# Side-chain choices in a minibinder against a dioxygenase beta subunit

The target, the beta subunit of an aromatic-ring-hydroxylating dioxygenase from Alphaproteobacteria: MLDQKPDALTADIRAARIAEQVLAMEGRFLDLQDWDAWLDLYAPDCTYWVPIWMDEDTATTDPQSQMSLIYHTSRTGLEERVLRIRTRKSVTAMPLPRTVHMVSNILVVSQSDTEIEGTAAWNVQHYDPRVGKRTSNCGHYEFTLANTAGGWKIARKKVILLDDMLPAVIDFYGL

The starting design, a 75-residue minibinder: GGEVVKLFDYFLDNYYELSEEEKEKIYQEVKKYLEEHKDKKVAKLLLRKFKEFTNKYNVKYYDVRIWNKLFQKYL

Predicted structure:
């Protein structure tokens, strides 16, 4: 008895919708500062990678021998970043910037029953309420989503920044 | 090369307290050492120290870029 594969167009539409929902949920949880919901979108063995621009044309290609802004090969690194924010909040009065994450141009590059790979454009507006200053960051995501018993999770996320001369510190909540 | 490694440790230990002018002075001293000695061992050690630091603490993007560019020249 042979399995019937879904119609190719229907499978493409479903994969695109899944990717849109996962990326939209990620941005929403970051904007709400719901760190537990945000972490739950990630697979435990995920890769989270924010390369730097090494020159005009080249970003980091080897995170072992070159610097990245952020490079984690499991969710543990993200959990530690969240912990650092929570301990700052409990010790000092520190308002994080208000953000809105906008994700668009979501393109599914490949898909199967177990994985979706794709790219997207991202734009995050930041507002610092202490000084009333608005700034923004933008760039591209490269991602892999994995189909798990708990739903579709982010297995890999690469965040490519447009900027290479940022004077400020950037962390996960603004990417 | 032990003196330059201690200087870089001082830079990391005081990263948030140092002025931009002080950070620039440290950068130029480390750069001078690496230019004069072409010390691959020290460049590799400092890169490892900086990676460990950036995993624990937030660092300005520009600082990560300029230090990486310096270290890569001698690796």
């Amino acid at each position: 008895m042979l399995d019937q594969k879904p119609d190719a167009l229907t499978a493409d539409i479903r994969a695109a919708r899944i990717a849109e929902q996962v990326l939209a949920m990620e941005g929403r949880f970051l904007d709400l500062q719901d760190w537990d919901a945000w972490l739950d979108l990630y697979a435990p063995d995920c890769t989270y990678w924010v390369p730097i621009w090494m020159d005009e044309d080249t970003a980091t290609t080897d995170p072992q021998s070159q610097m990245s802004l952020i490079y984690h090969t499991s969710r543990t690194g993200l959990e530690e970043r969240v912990l650092r924010i929570r301990t700052r909040k409990s010790v000092t009065a520190m308002p994080l910037p208000r953000t809105v994450h906008m994700v668009s141009n979501i393109l599914v590059v490949s898909q199967s029953d177990t994985e979706i790979e794709g790219t997207a454009a991202w734009n995050v507006q930041h507002y610092d309420p202490r000084v009333g200053k608005r700034t923004s960051n933008c760039g591209h995501y490269e991602f892999t989503l994995a189909n798990t018993a708990g739903g579709w999770k982010i297995a890999r996320k690469k965040v490519i920044l447009l900027d290479d001369m940022l004077p400020a510190v950037i962390d996960f909540y603004g990417l | 090369g032990g003196e330059v490694v201690k200087l870089f440790d001082y830079f990391l230990d005081n990263y948030y307290e140092l002025s931009e002018e002080e950070k620039e002075k440290i950068y130029q001293e480390v750069k001078k050492y690496l230019e004069e000695h072409k010390d691959k061992k020290v460049a590799k050690l400092l890169l490892r120290k900086f990676k460990e630091f950036t995993n624990k603490y937030n660092v300005k993007y520009y600082d990560v870029r300029i230090w990486n560019k310096l270290f890569q020249k001698y690796l």

The site was mostly loop, drawing on target residues Pro51 to Asp55, Ser65 to His72, Leu161 and Asp163 to Asp171, along with Arg81, Arg84 and Ser90 to Thr92. The binder faced it with helices 3 and 4 and the loop between them. All structures and binding effects here came from computer prediction, not from experiments.

## The binder's loop and helix 4

The first mutant changed binder lysine 60, a loop residue lying against target Pro167, to valine. By the prediction, this appeared to boost binding. Val60 touched both Pro167 and Ala168, although binder Thr54 lost contact with target Met67. A compact hydrocarbon probably suited this nonpolar patch better than a long, charged chain. This mutant became the running best.

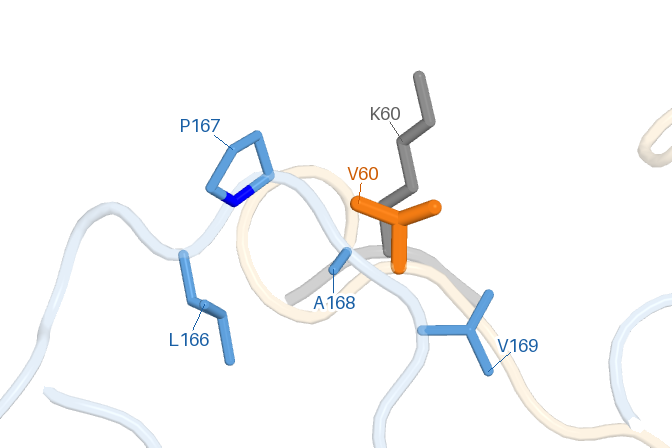
Binder lysine 60 (gray) to valine (orange), with target residues Leu166 to Val169 in blue. Dashes in these pictures mark polar contacts in a single prediction; a bond that most other predictions lack is treated as absent in the text.

Binder valine 60, resting on target Pro167 and Ala168, then went to isoleucine. The computed verdict was that binding held steady. Ile60 had the same partners, so its extra carbon apparently added little, and valine stayed.

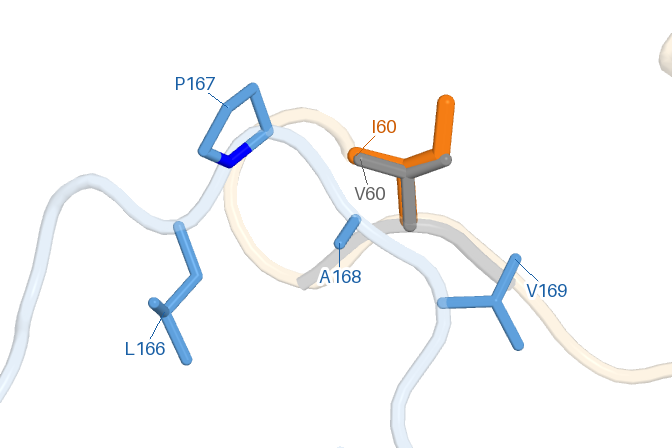
Binder valine 60 to isoleucine, beside target Pro167 and Ala168.

Binder valine 64, on helix 4 against target Ile52 and Met67, was changed to tyrosine. The prediction flagged a possible large loss of affinity. The complex could not be modelled reliably, leaving no new contacts to inspect. The ring may have been too bulky for a space that valine fitted, and the mutation was dropped.

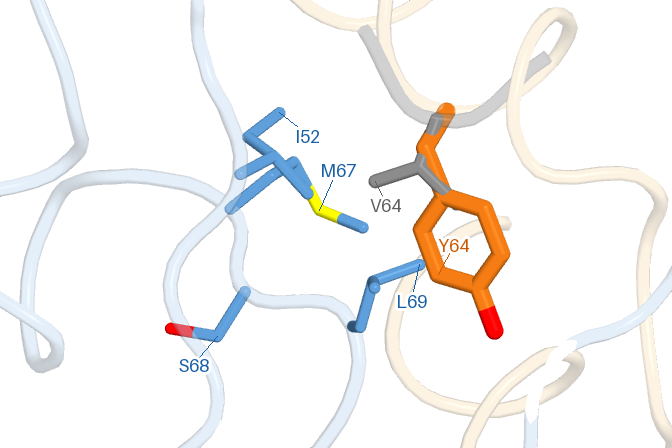
Binder valine 64 to tyrosine, near target Ile52, Met67 and Leu69.

Binder asparagine 58 was mutated to serine. The asparagine had hydrogen-bonded to target Ser90 and Thr92 and touched Val169 and Asp171. The change was predicted to be neutral for binding. Ser58 contacted only Asp171, now with a hydrogen bond, while binder Thr54 regained target Met67 and binder Arg65 lost its packing against target Trp53. Gains and losses plausibly cancelled, and the running best stayed as it was.

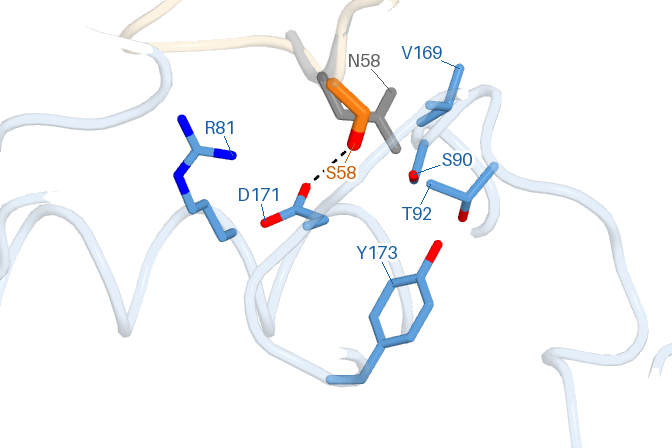
Binder asparagine 58 to serine, with target Ser90, Thr92, Val169 and Asp171.

Binder tyrosine 62, which leaned on target Met165 and shared a backbone hydrogen bond with Leu166, became phenylalanine. Introduced into the running best, this produced no net change in modelled binding. Both contacts survived, suggesting that the hydroxyl was dispensable. Tyrosine was retained.

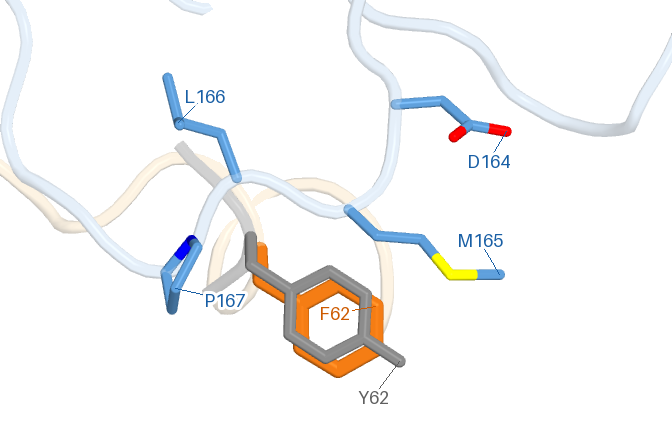
Binder tyrosine 62 to phenylalanine, beside target Met165 and Leu166.

## Around target Met67 and Asp164

On helix 3, binder lysine 51 went to glutamine. The lysine had touched target Met67 and hydrogen-bonded to the backbone of Pro63 and Gln64. The predicted result was a better binder. Gln51 kept Met67 but now touched Ser68 and bonded to its backbone. Binder Thr54 and Asn55 also gained hydrogen bonds to the backbone of target Leu69 and Tyr71, respectively, and binder Phe71 reached Met67. The shorter, neutral amide may have let helix 3 settle along the target strand. This became the running best, carrying Gln51 and Val60.

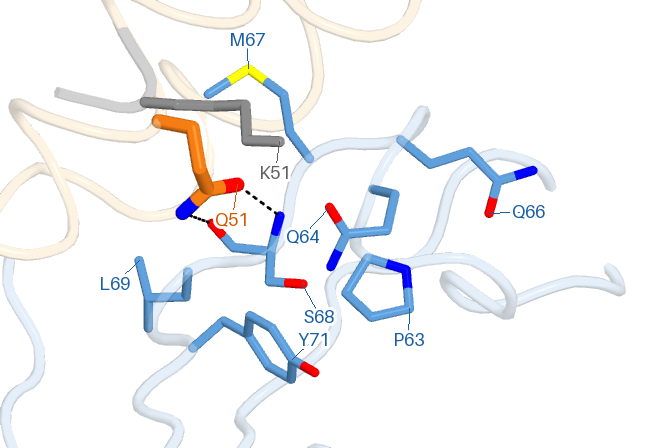
Binder lysine 51 to glutamine, with target Pro63, Gln64, Met67 and Ser68.

Binder arginine 65 was changed to lysine. The arginine had formed a salt bridge with target Asp164 and hydrogen bonds to the backbone of Trp53 and Asp164. In the model, the mutation appeared neutral. Lys65 lost the Trp53 bond but preserved the Asp164 contacts, so the lost bond probably mattered little. Arginine stayed.

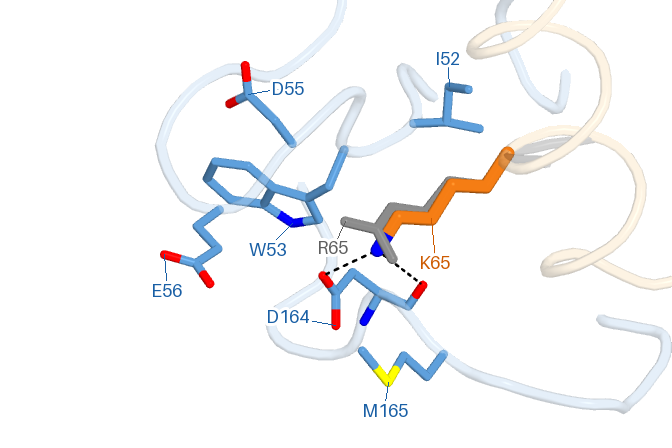
Binder arginine 65 to lysine, near target Trp53 and Asp164.

## The loop facing target Asp171 and Arg84

Binder asparagine 58 to serine was tried again, now alongside Gln51. In this background the asparagine touched target Val169 and Asp171 but lacked its bonds to Ser90 and Thr92. The verdict on predicted binding was an improvement. Ser58 again hydrogen-bonded to Asp171, while binder Gln51 lost its packing against target Ser68. A hydroxyl is a good donor to a carboxylate, and the likely difference from the earlier attempt was that no hydrogen bonds had to be given up for it. Ser58 joined the running best.

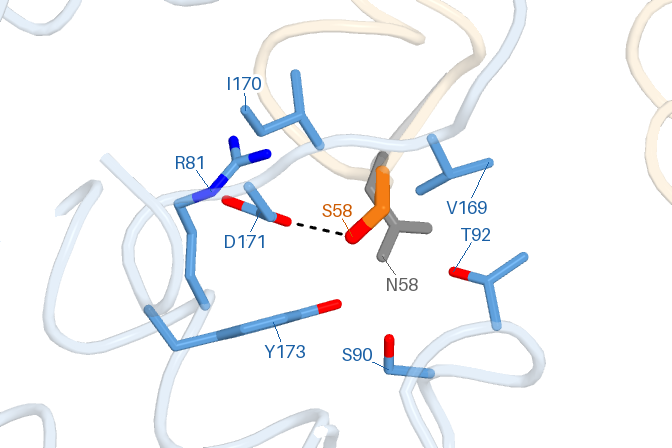
Binder asparagine 58 to serine, with target Val169, Ile170 and Asp171.

Next door, binder tyrosine 57, lying against target Arg84, became glutamine. The calculation flagged a possible loss of affinity. Gln57 only grazed Arg81 and Arg84. Binder Thr54 lost its hydrogen bonds to target Ser68 and Leu69, and binder Asn55 lost its bond to Arg81, although binder Tyr61 gained one to the backbone of target Asp163. The ring probably offered arginine a broad surface and helped hold the end of helix 3 in place. Tyrosine was kept.

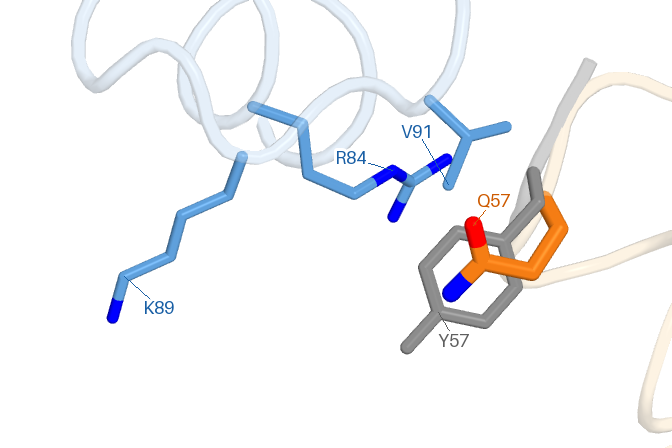
Binder tyrosine 57 to glutamine, near target Arg84, Lys89 and Val91.

## Along helices 3 and 4

Binder tyrosine 62, still against target Met165 and backbone-bonded to Leu166, went to asparagine. This change was neutral for computed binding. Asn62 kept both contacts, added packing with Leu166 and Pro167, and made another hydrogen bond to the Leu166 backbone. The contacts did not explain why these additions brought no benefit, and the mutation was not carried forward.

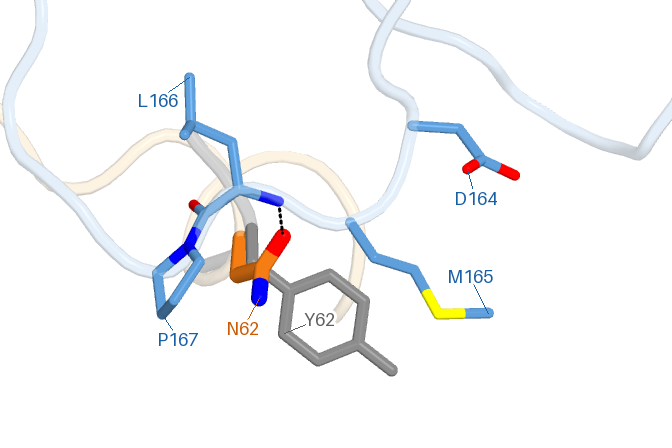
Binder tyrosine 62 to asparagine, with target Met165, Leu166 and Pro167.

Binder tyrosine 62 to phenylalanine was then repeated, starting from the same contacts with target Met165 and Leu166. Placed in the newer running best, it left predicted binding about where it was. Phe62 preserved both contacts. Since tyrosine, phenylalanine and asparagine fared alike, the backbone bond may have mattered more than the side chain. Tyrosine remained.

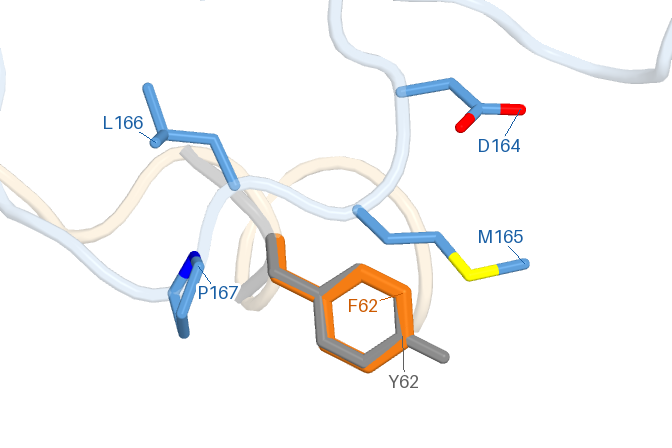
Binder tyrosine 62 to phenylalanine, alongside target Asp164 to Pro167.

Binder arginine 48, a helix 3 residue with no consistent partner on the target, was cut back to alanine. The prediction was essentially no change in binding. Ala48 made no lasting contact either, as would be expected outside the working interface. The running best kept arginine.

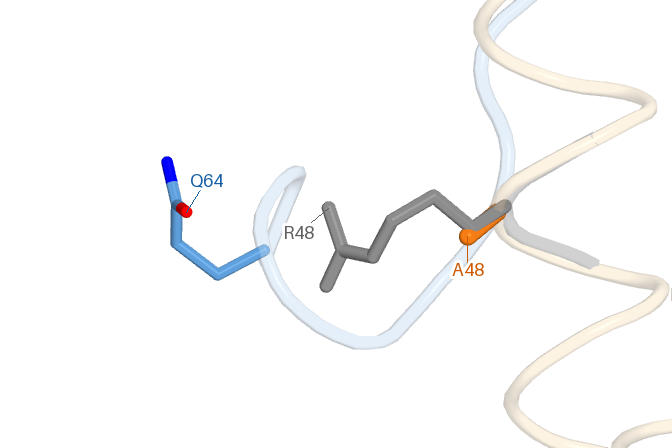
Binder arginine 48 to alanine, with target Gln64.

Binder tyrosine 61 was mutated to arginine. The tyrosine had sat among target Ile52, Leu69, Leu161, Asp164 and Leu166, with hydrogen bonds to the backbone of Trp53 and Ala168. By the prediction, this appeared to compromise binding severely. Arg61 formed a salt bridge with target Asp163, bonded to Asn137 and reached Ile170, but lost Ile52 and both original hydrogen bonds. Among other shifts, binder Tyr62 lost its backbone bond to Leu166, and binder Val60 lost Ala168. Placing a charge in this largely hydrophobic pocket probably cost more than the new polar contacts repaid. Tyrosine stayed.

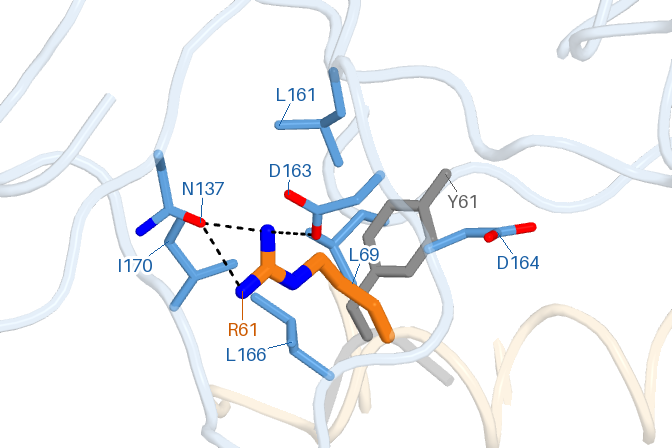
Binder tyrosine 61 to arginine, among target Leu69, Asn137, Leu161, Asp163 and Leu166.

At the end of helix 3, binder lysine 56 went to alanine. The lysine had touched target Arg84 and hydrogen-bonded to it through its own backbone. The modelled verdict was steady binding. Ala56 only brushed Arg81 and Arg84, suggesting that the lysine's contacts were worth little. The mutation was not adopted.

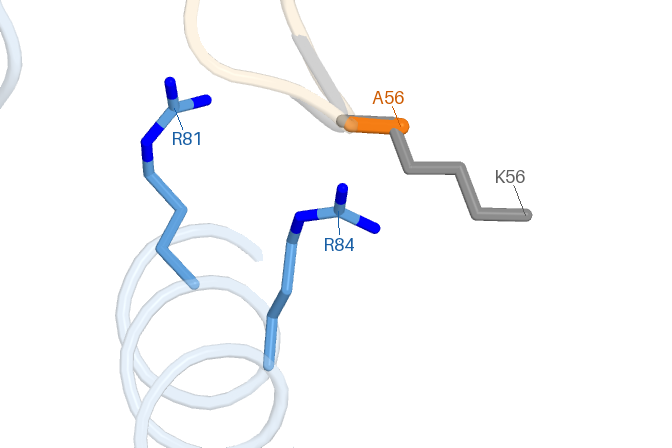
Binder lysine 56 to alanine, near target Arg81 and Arg84.

## The target loop from Asp164 to Val169

Binder valine 60, on target Pro167 and Ala168, was changed to phenylalanine. The model flagged a possible drop in affinity. Phe60 shifted to Ala168 and Val169, leaving Pro167. Binder Tyr61 lost its backbone bond to Ala168, binder Tyr62 lost target Met165, and binder Thr54 lost its bond to target Ser68. Given that isoleucine had been tolerated, the larger ring probably pushed its neighbours out of position. Valine was retained.

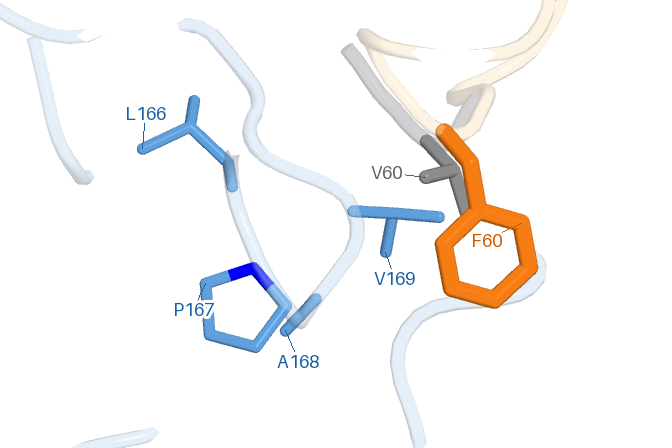
Binder valine 60 to phenylalanine, beside target Pro167, Ala168 and Val169.

Binder arginine 65, salt-bridged to target Asp164 and bonded to the backbone there and at Trp53, became tyrosine. The change was predicted to be neutral for binding. Tyr65 gave up those polar interactions and lay against Trp53 and Asp164. Elsewhere, binder Gln51, Tyr61 and Gln72 gained contacts with target Ser68, Asp163 and Met54, respectively, while binder Tyr16 lost target Thr92. The new contacts may have offset the missing salt bridge. Arginine stayed.

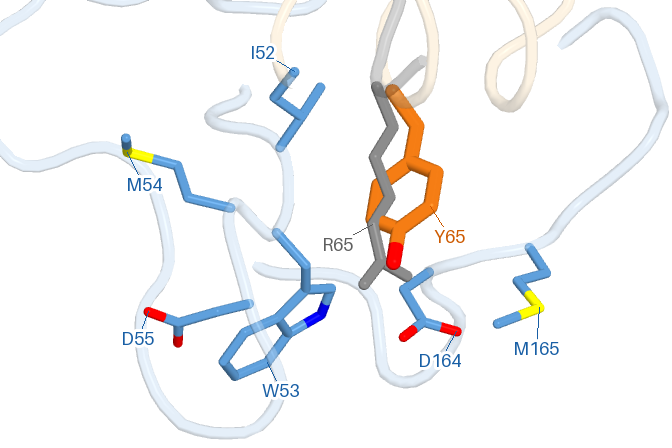
Binder arginine 65 to tyrosine, with target Trp53, Met54 and Asp164.

## What this target wanted from a binder

The best design overall combined lysine 51 to glutamine, asparagine 58 to serine and lysine 60 to valine. It was predicted to bind far better than the start, with a confidently modelled interface.

Its sequence: GGEVVKLFDYFLDNYYELSEEEKEKIYQEVKKYLEEHKDKKVAKLLLRKFQEFTNKYSVVYYDVRIWNKLFQKYL

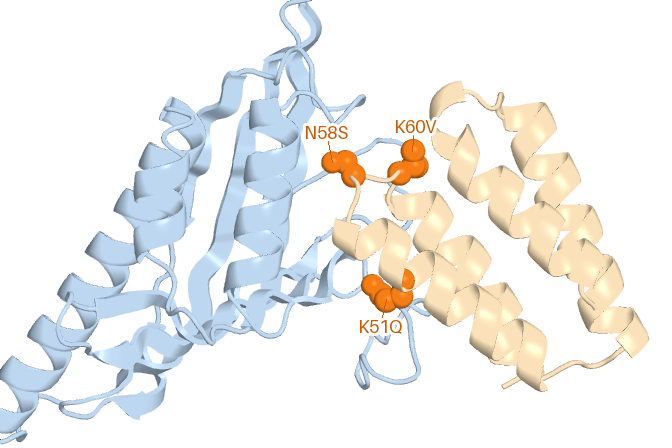
The final complex, with the target in pale blue, the binder in pale orange, and binder Gln51, Ser58 and Val60 as orange spheres.

The predictions favored a hydrophobic centre, with binder Tyr61 in the pocket formed by target Ile52, Leu69, Leu161 and Leu166. Small branched side chains suited the nearby binder positions: valine at 64, against target Ile52 and Met67, and valine or isoleucine at 60, against target Pro167 and Ala168. Binder Leu47, Phe50, Asn68 and Phe71 also surrounded Met67, though none was varied.

Around that centre, the models preferred glutamine over lysine at binder position 51, facing the backbone of target Ser68, and tyrosine over glutamine at 57, facing target Arg84. Serine at 58, bonding to target Asp171, was favored only once Gln51 was present. Binder positions 48, 56, 62 and 65 tolerated every substitution tried.

The predictions argued most strongly against arginine in place of binder Tyr61 and a bulky ring at 64. They also disfavored a ring or a lysine at 60, and trading the ring at 57 for glutamine.